# Mutating an antibody against a peptidase inhibitor I78 family protein

Target, a peptidase inhibitor I78 family protein from the Stutzerimonas stutzeri group: MCDSQHVQHLLGRIATPQLLEQARELAGAQSARLLRPDQVVTLEYDSRRLNIHTDKNLKIQRLTCG

Starting antibody Fv, numbered sequentially along each chain: VH: EVQLQQSGAELVRPGASVKLSCKASGYTTTDIMFHWVKQTPVHGLEWIGAIYLGSGKTVYNQKFKGKATLTADISSTTAYMELRSLTSEDSAVYFCISRLLGSPVDYWGQGTTLTVSS VL: DIVMTQSPSSLAVSAGEKVTLSCKSSQSYLENDITYKLLAWYQQKPGLSPTLLIYWISNRYSGVPDRFTGSGSGTDFTLTITSVQAEDLAVYYCKQYGRGTTFGGGTKLEIK

Structure prediction before any mutation:
């Protein structure tokens, strides 16, 4: 399913459209979403989704499944 | 000046297996995704799967699971694809493609022609 | 999953003419404001490998002449070639890679 251990090496990189797609593939996720610091997101949990948390400059700070 | 050199043309019998190779030069990092694509006149370009050189993690198009196996050698920056249980439907030109993580720019090898003949 | 349909399947034009090639996805693969850009165009000249022309819908790859322009949104994408030249003889493919990876069937461009 989604396994964020496969993508931890992406911490600190800039989240481009290409990197988002590649991170989804490497994590084995069905979808990915980009979460910026001021972004309002839904609270639902999806075990097949990769969450890519960035700072305001799109630098990746955390990668989780859910 | 990234360049990909694929192994030479193959003529094989049905039921056999073949292992194709793709060596990349010009990279200074192992942050490389290798992709494989099949080209036939009937189906055009079909994505087979990808392998991340840095970890060996693979992703497959479901259509090609059981047919294709992707491996890589990090020290030589070489990707491999083994195709098993060959039939005439596997006759095609196979391309390898490399792309750095996060980059939209890809590079294509010259293609390897596989002919499966009874 | 996502089918990419290119049209026309082939066309022939005189040098100097403008052509517009269409690529349509069977459904929107846009989940957020960043993945909608994952569409590329490739040129494959006879006997050669595909080469990248356009990435992220409209960004020309280095060395690609200004006469090649990509555009589109939603499910509808286009490659426009202004003032076609003899060297543009090729098959042109679109590729989406926002949800899996799928190529269009290609458009063959001939110069008469």
């Amino acid at each position: 399913m989604c396994d964020s251990q496969h993508v931890q090496h992406l911490l600190g990189r800039i989240a481009t459209p290409q990197l988002l797609e590649q991170a989804r593939e490497l994590a084995g996720a069905q979808s990915a979403r980009l979460l910026r610091p001021d972004q309002v997101v839904t609270l639902e949990y999806d075990s097949r989704r990769l969450n890519i948390h960035t700072d305001k400059n799109l630098k990746i700070q955390r990668l989780t499944c859910g | 000046e990234v360049q990909l050199q694929q192994s030479g043309a193959e003529l094989v019998r049905p039921g056999a297996s073949v292992k194709l190779s793709c060596k990349a030069s010009g990279y200074t990092t192992t942050d490389i995704m290798f992709h494989w694509v099949k080209q036939t006149p009937v189906h055009g370009l079909e994505w087979i799967g990808a392998i991340y050189l840095g970890s060996g993690k693979t992703v497959y198009n479901q259509k090609f699971k059981g047919k294709a196996t992707l491996t890589a050698d990090i020290s030589s920056t070489t990707a491999y694809m083994e195709l098993r249980s060959l039939t005439s439907e596997d006759s095609a030109v196979y391309f390898c493609i490399s792309r750095l993580l996060g980059s939209p720019v890809d590079y294509w090898g010259q293609g390897t022609t596989l002919t499966v003949s009874s | 999953d996502i089918v990419m349909t290119q049209s026309p399947s082939s066309l022939a034009v005189s040098a100097g003419e403008k052509v517009t090639l269409s690529c349509k996805s069977s459904q929107s693969y846009l989940e957020n404001d960043i993945t909608y850009k994952l569409l590329a165009w490739y040129q494959q000249k006879p006997g050669l490998s595909p080469t990248l022309l356009i990435y992220w819908i409209s960004n020309r790859y280095s060395g690609v002449p200004d006469r090649f322009t990509g555009s589109g949104s939603g499910t509808d994408f286009t490659l426009t070639i202004t003032s076609v030249q003899a060297e543009d003889l090729a098959v042109y493919y679109c590729k989406q890679y926002g949800r899996g990876t799928t190529f269009g069937g290609g458009t063959k461009l001939e110069i008469k």

All structures and binding effects here are computed and await experimental testing.

## Trial 1

How does heavy K57R + heavy L101V + light K37R + light L38W compare with the starting design?

Result: It is a poorer predicted binder. Originally, heavy Lys57 rests against target His6 and Leu26, heavy Leu101 against target Gln22 and Leu26, and light Leu38 against target Pro17 and Glu21. The variant has no reliable pose, leaving the cause unclear.

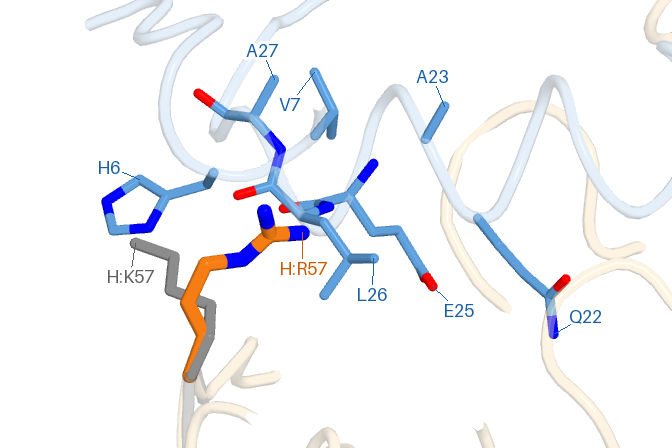
Heavy K57R (old side chain gray, new orange), overlaid on the earlier pose near target His6 and Leu26 (blue). Only one of the repeated predictions is pictured each time, with dashes for its possible hydrogen bonds; the discussion ignores those that don't recur across predictions.

## Trial 2

What does heavy L101V + light Y97G do?

Result: It is predicted to strengthen binding and becomes the parent sequence. Heavy Val101 only grazes the target. Light 97 trades a hydrogen bond to target Gln18 for a backbone bond to target Arg24, which light Gly100 and Thr101 also engage. Light Lys95 gains a salt bridge to target Glu21. Removing the ring may let the light loop settle closer.

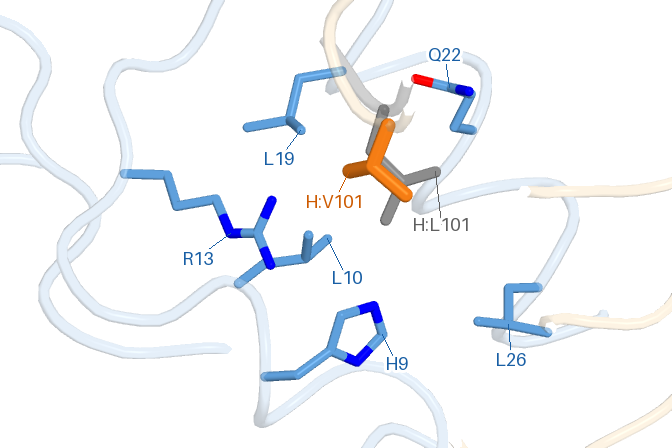
Heavy L101V near target Leu19, Gln22 and Leu26.

## Trial 3

What about heavy V101M + heavy P104N + light T35Y + light K95Y?

Result: Predicted binding is essentially unchanged, and the parent sequence stays. Heavy Met101 reaches target Leu10, Leu19, Gln22 and Leu26, and light Tyr35 meets target Pro17. However, light 95's salt bridge to target Glu21 becomes a hydrogen bond, possibly offsetting the added packing.

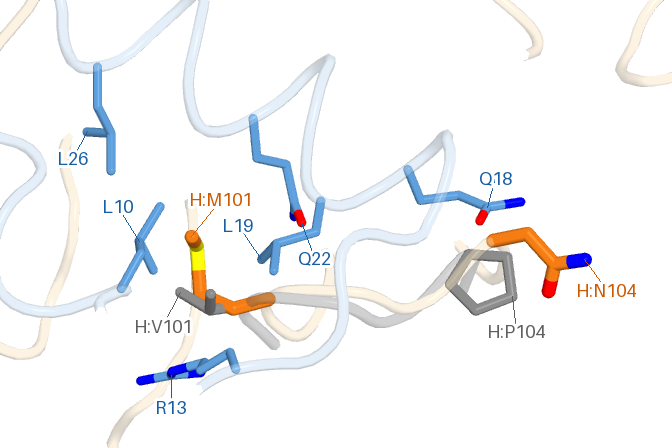
Heavy V101M + heavy P104N near target Leu10, Gln18 and Leu19.

## Trial 4

How does heavy Y52L + light L38R + light Y55W + light G100L fare?

Result: It comes out behind in the prediction. Heavy 52 loses its packing on target His9, and light 100 its backbone bond to target Arg24. Light Arg38 pairs with target Glu21 but sits near the like-charged target Arg24. The pose shifts, and heavy Asp31's salt bridge to target Arg13 breaks.

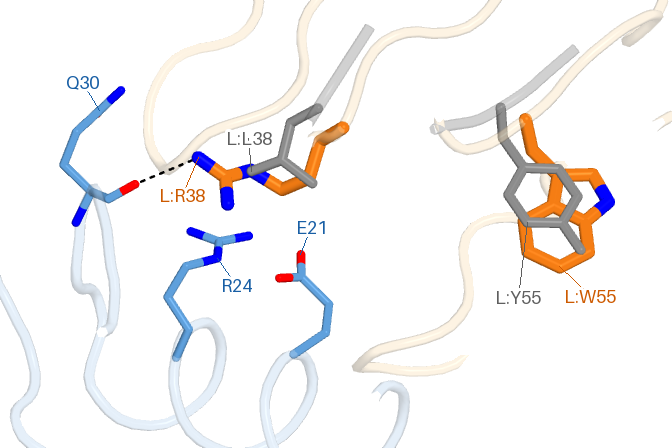
Light L38R + light Y55W, with the old binder overlaid on the new pose, and target Glu21, Arg24 and Gln30.

## Trial 5

What follows from light D33Y + light I34E?

Result: The pair is predicted to weaken binding. Light Tyr33 gains packing against target Ala32 and Arg33, while light 34 has no consistent contact before or after. These contacts do not explain the loss.

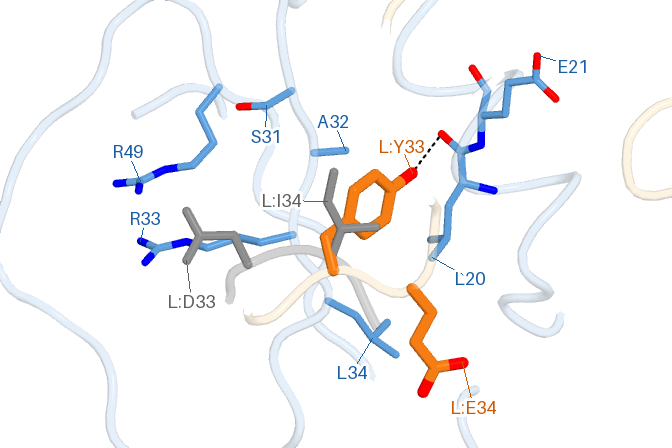
Light D33Y + light I34E near target Ala32 and Arg33.

## Trial 6

What does heavy Y52D + heavy S103K + light Y55H + light G100Y do?

Result: It is predicted to destabilize the complex severely, and no dependable pose emerges. Aspartate is a poor substitute for heavy Tyr52's ring against target His9 and Leu26, though any of the four mutations could contribute.

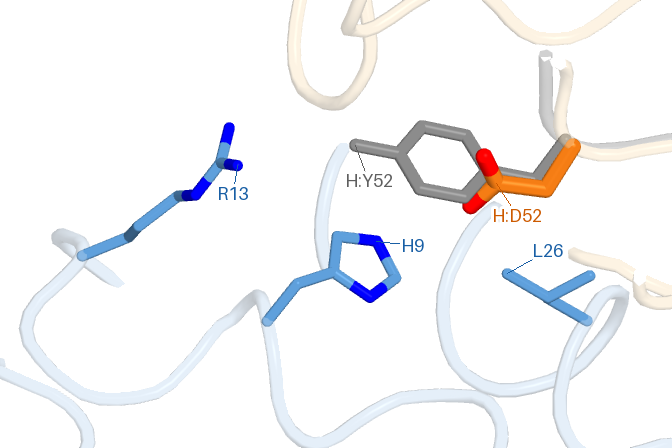
Heavy Y52D, overlaid on the earlier pose near target His9 and Leu26.

## Trial 7

How does light D33N + light G97L compare?

Result: It is a poorer predicted binder. Light Asn33 only brushes the target. Light Leu97 lies against target Gln18 instead of bonding to target Arg24, and heavy Arg99 loses its salt bridge to target Glu21. Bulk at light 97 may displace the loop.

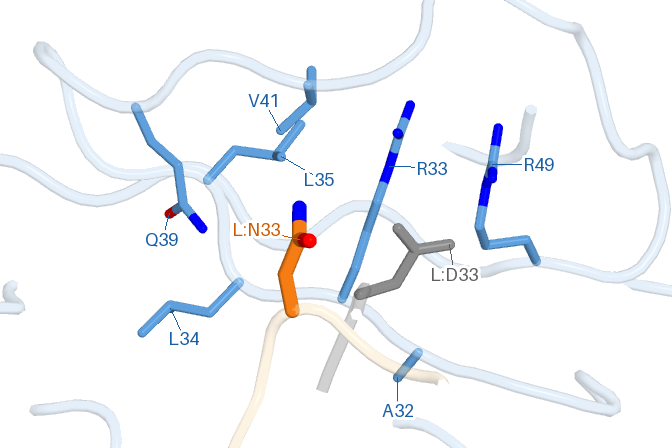
Light D33N near target Leu34, Leu35 and Gln39.

## Trial 8

What is the effect of heavy T58F + light Y55E?

Result: Predicted binding weakens. Before and after, heavy 58 just skims target His6, and light 55, a framework position, just skims target Gln18. The contacts offer no explanation.

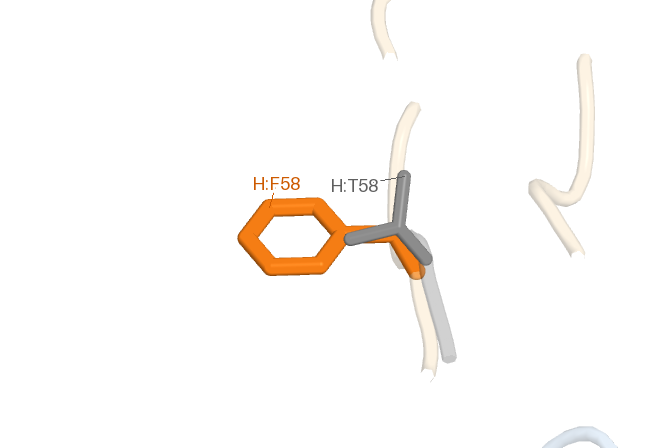
Heavy T58F, with no target residue close enough to draw.

## Trial 9

And light Y55I + light W56Y?

Result: This pair comes out behind in the prediction. Light Tyr56 hydrogen-bonds to target Gln18 but loses the tryptophan's packing on target Pro17. Salt bridges from heavy Arg99 and light Lys95 to target Glu21 also disappear, plausibly outweighing the new bond.

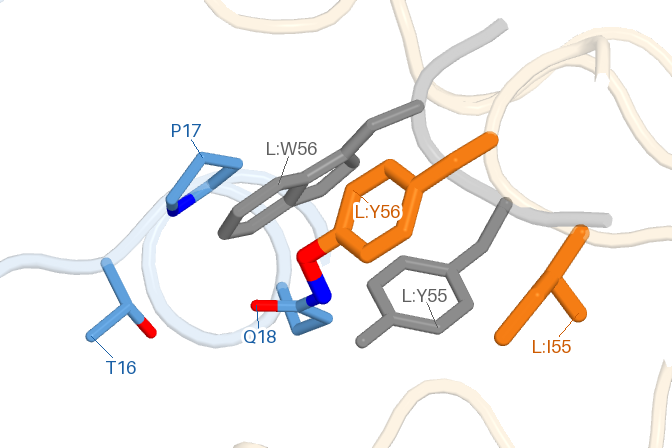
Light W56Y + light Y55I near target Thr16, Pro17 and Gln18.

## Trial 10

How does heavy Y52W + light D33T fare?

Result: It is a far poorer predicted binder, with no trustworthy pose. Light Asp33 has no consistent contact to lose, so suspicion falls on heavy 52, where tryptophan may not fit against target His9 and Leu26.

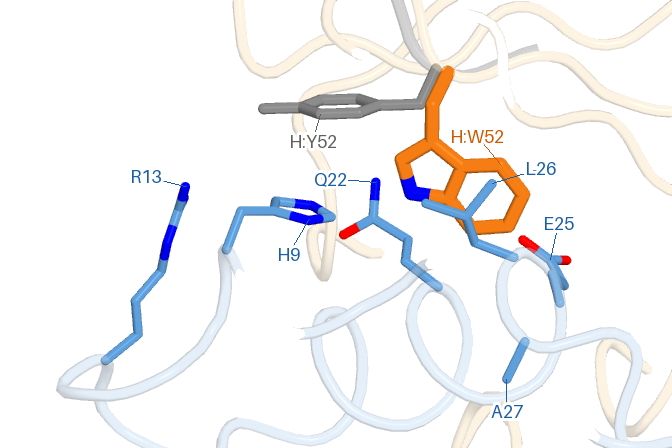
Heavy Y52W, overlaid on the earlier pose near target His9 and Leu26.

## Trial 11

What does heavy M33Y + heavy G54P do?

Result: It is predicted to stabilize the complex and becomes the parent sequence. Heavy Tyr33 keeps the methionine's contact with target Leu26, adds packing on target His9 and Gln22, and hydrogen-bonds to that histidine. Its ring and hydroxyl seem suited to this partly polar patch. Heavy Pro54 makes no lasting contact but might stiffen its loop.

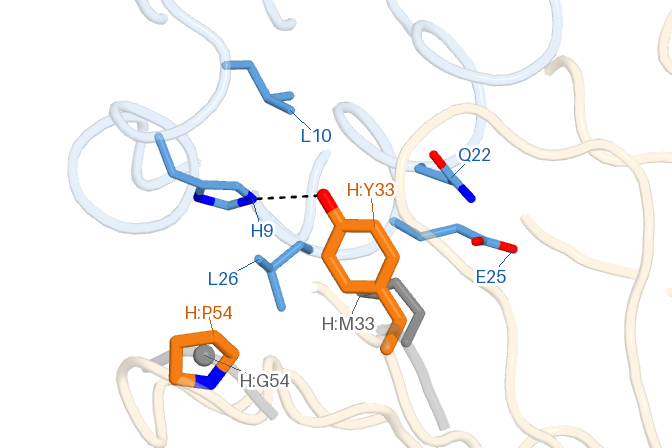
Heavy M33Y + heavy G54P near target His9, Gln22 and Leu26.

## Trial 12

What about light T35Y + light R99K?

Result: The pair is predicted to weaken binding. Both positions are marginal contacts beforehand. Light Tyr35 now lies against target Glu21 and hydrogen-bonds to target Arg24, while light Lys99's backbone bonds to target Glu21. These gains leave the decline unexplained.

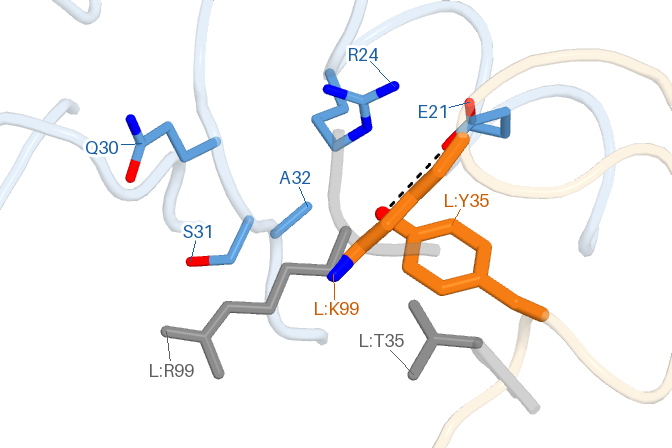
Light T35Y + light R99K near target Glu21 and Arg24.

## Trial 13

How does heavy R99G + heavy S103N + heavy P104V + light G97D compare?

Result: It falls far behind in the prediction and has no reliable pose. In the parent sequence, heavy Pro104 rests on target Gln18 and light Gly97's backbone bonds to target Arg24. Changing glycine and proline content may reshape both loops.

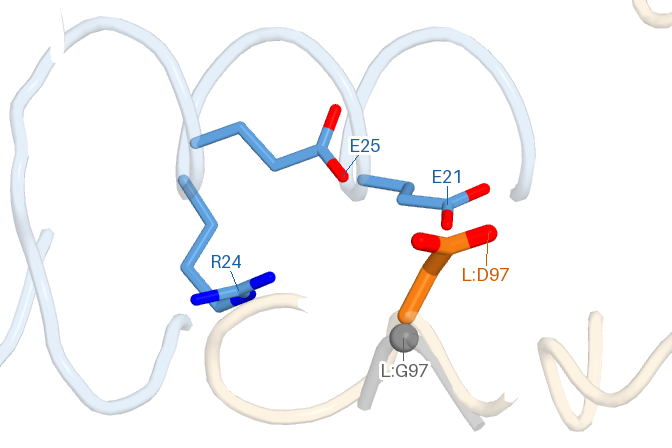
Light G97D, overlaid on the earlier pose near target Glu21, Arg24 and Glu25.

## Trial 14

What follows from heavy Y33R + heavy L100E + heavy S103D + light R99W?

Result: Predicted binding weakens sharply, with no convincing pose. Heavy Tyr33's ring is gone, and heavy Leu100, whose backbone bonds to target Gln22, becomes acidic. Two added acids facing the helix that carries target Glu21 and Glu25 may be repelled.

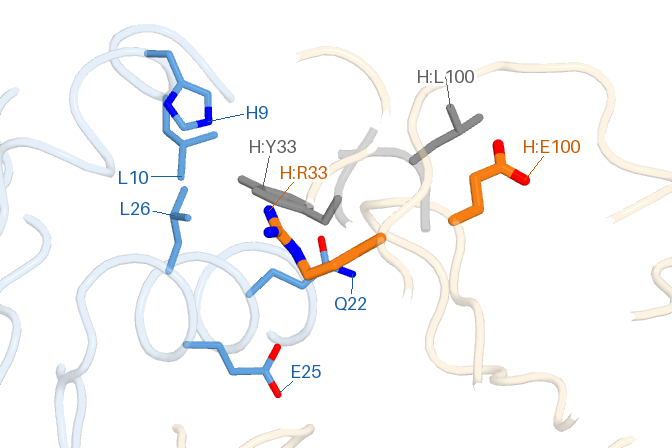
Heavy Y33R + heavy L100E near target His9, Gln22 and Glu25.

## Trial 15

What is the effect of heavy D31E + light G100F?

Result: It is predicted to destabilize the complex greatly, leaving the pose uncertain. Glutamate keeps heavy Asp31's charge but may be too long for the salt bridge to target Arg13. Phenylalanine may obstruct light Gly100's backbone bonds to target Arg24 and Gln30.

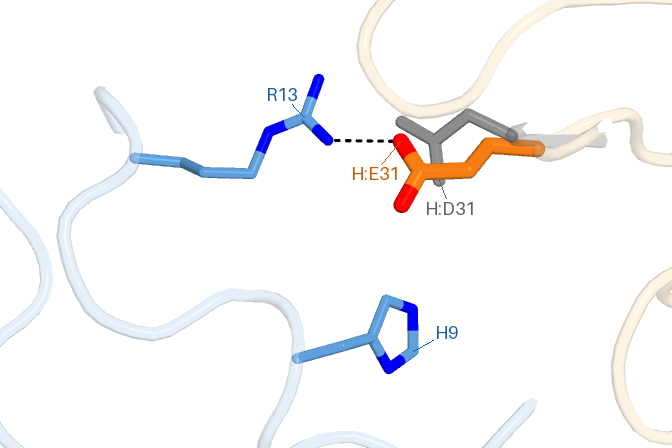
Heavy D31E near target His9 and Arg13.

## Trial 16

How does heavy S55K + heavy R99S + light G98Y + light R99K fare?

Result: It is a far better predicted binder and becomes the parent sequence. Heavy Lys55 gains a bond to target His6's backbone, while heavy Ser99 gives up only faint contacts. Light 98 and 99, previously marginal, both engage. Light Tyr98 lies against target Glu21. Light Lys99 rests on target Arg24 and hydrogen-bonds to target Glu21 and Gln30.

The pose shifts: heavy Lys57 forms a salt bridge with target Glu25, and heavy Tyr52 replaces heavy Tyr33 in bonding to target His9. Light R99K also appears in Trial 12, so its value may depend on its partners.

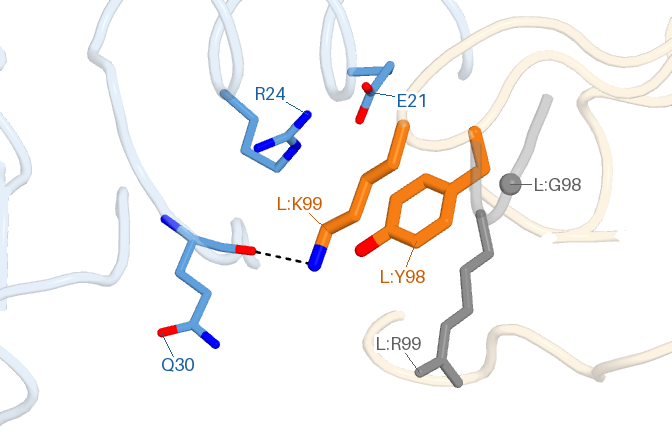
Light R99K + light G98Y, with the old binder overlaid on the new pose, near target Glu21, Arg24 and Gln30.

## Trial 17

What does heavy D31T + light G97T do?

Result: It is predicted to weaken binding greatly. Light 97 still only grazes target Glu21, but neutral heavy Thr31 cannot keep the salt bridge to target Arg13. Heavy Lys55 and Lys57 lose their bonds to target His6 and Glu25, suggesting a wider loosening.

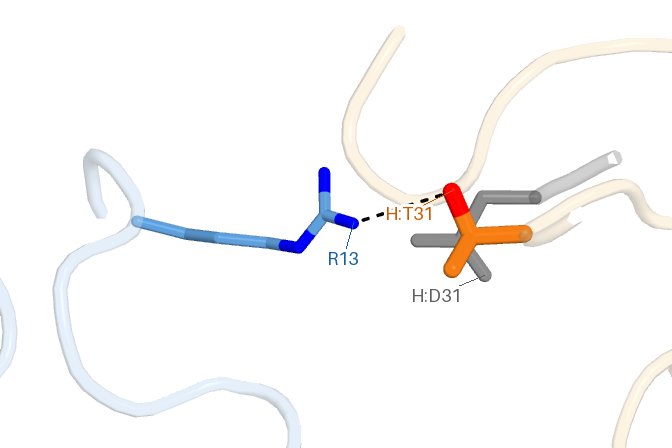
Heavy D31T beside target Arg13.

## Trial 18

What about heavy S103G + light Y98Q?

Result: It comes out far behind in the prediction. Heavy 103 stays marginal at target Gln18, while light Gln98 loses most of the ring's contact with target Glu21. Heavy Lys57's bonds to target Glu25 also vanish, so the ring may help hold the pose.

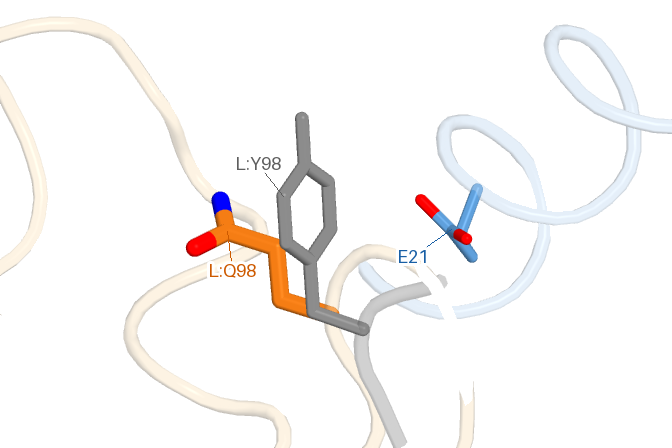
Light Y98Q beside target Glu21.

## What the predictions favor

The best design, from Trial 16, is a far better predicted binder than the start. It carries heavy M33Y + G54P + S55K + R99S + L101V and light Y97G + G98Y + R99K.

Final sequence: VH: EVQLQQSGAELVRPGASVKLSCKASGYTTTDIYFHWVKQTPVHGLEWIGAIYLPKGKTVYNQKFKGKATLTADISSTTAYMELRSLTSEDSAVYFCISSLVGSPVDYWGQGTTLTVSS VL: DIVMTQSPSSLAVSAGEKVTLSCKSSQSYLENDITYKLLAWYQQKPGLSPTLLIYWISNRYSGVPDRFTGSGSGTDFTLTITSVQAEDLAVYYCKQGYKGTTFGGGTKLEIK

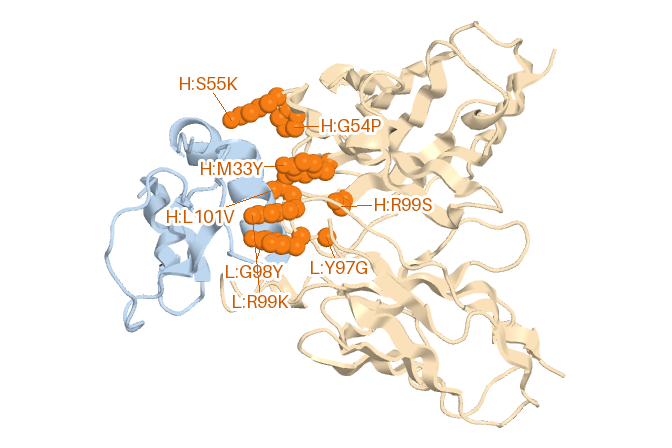
The final complex, with the target pale blue, the binder pale orange and mutated side chains as orange spheres.

Because mutations come in groups, each position's preference is an inference. On the heavy chain, the predictions favor Asp31's short acid opposite target Arg13, Tyr52 against target His9 and Leu26, and Tyr33 against target Gln22. Lys55 and Lys57 reach target His6 and Glu25, while Gly102's backbone bonds to target Thr16 and Gln22.

On the light chain, they favor hydrophobic Ile34, Leu38 and Trp56 around target Pro17, Tyr98's ring against target Glu21, and Lys99 along target Arg24, flanked by glycines at 97 and 100.

They discourage bulk at those two glycines and replacement of heavy Asp31, Tyr52 or Ser103 or light Asp33 or Tyr55. Every variant altering these five residues falls behind, although the last three make little direct contact.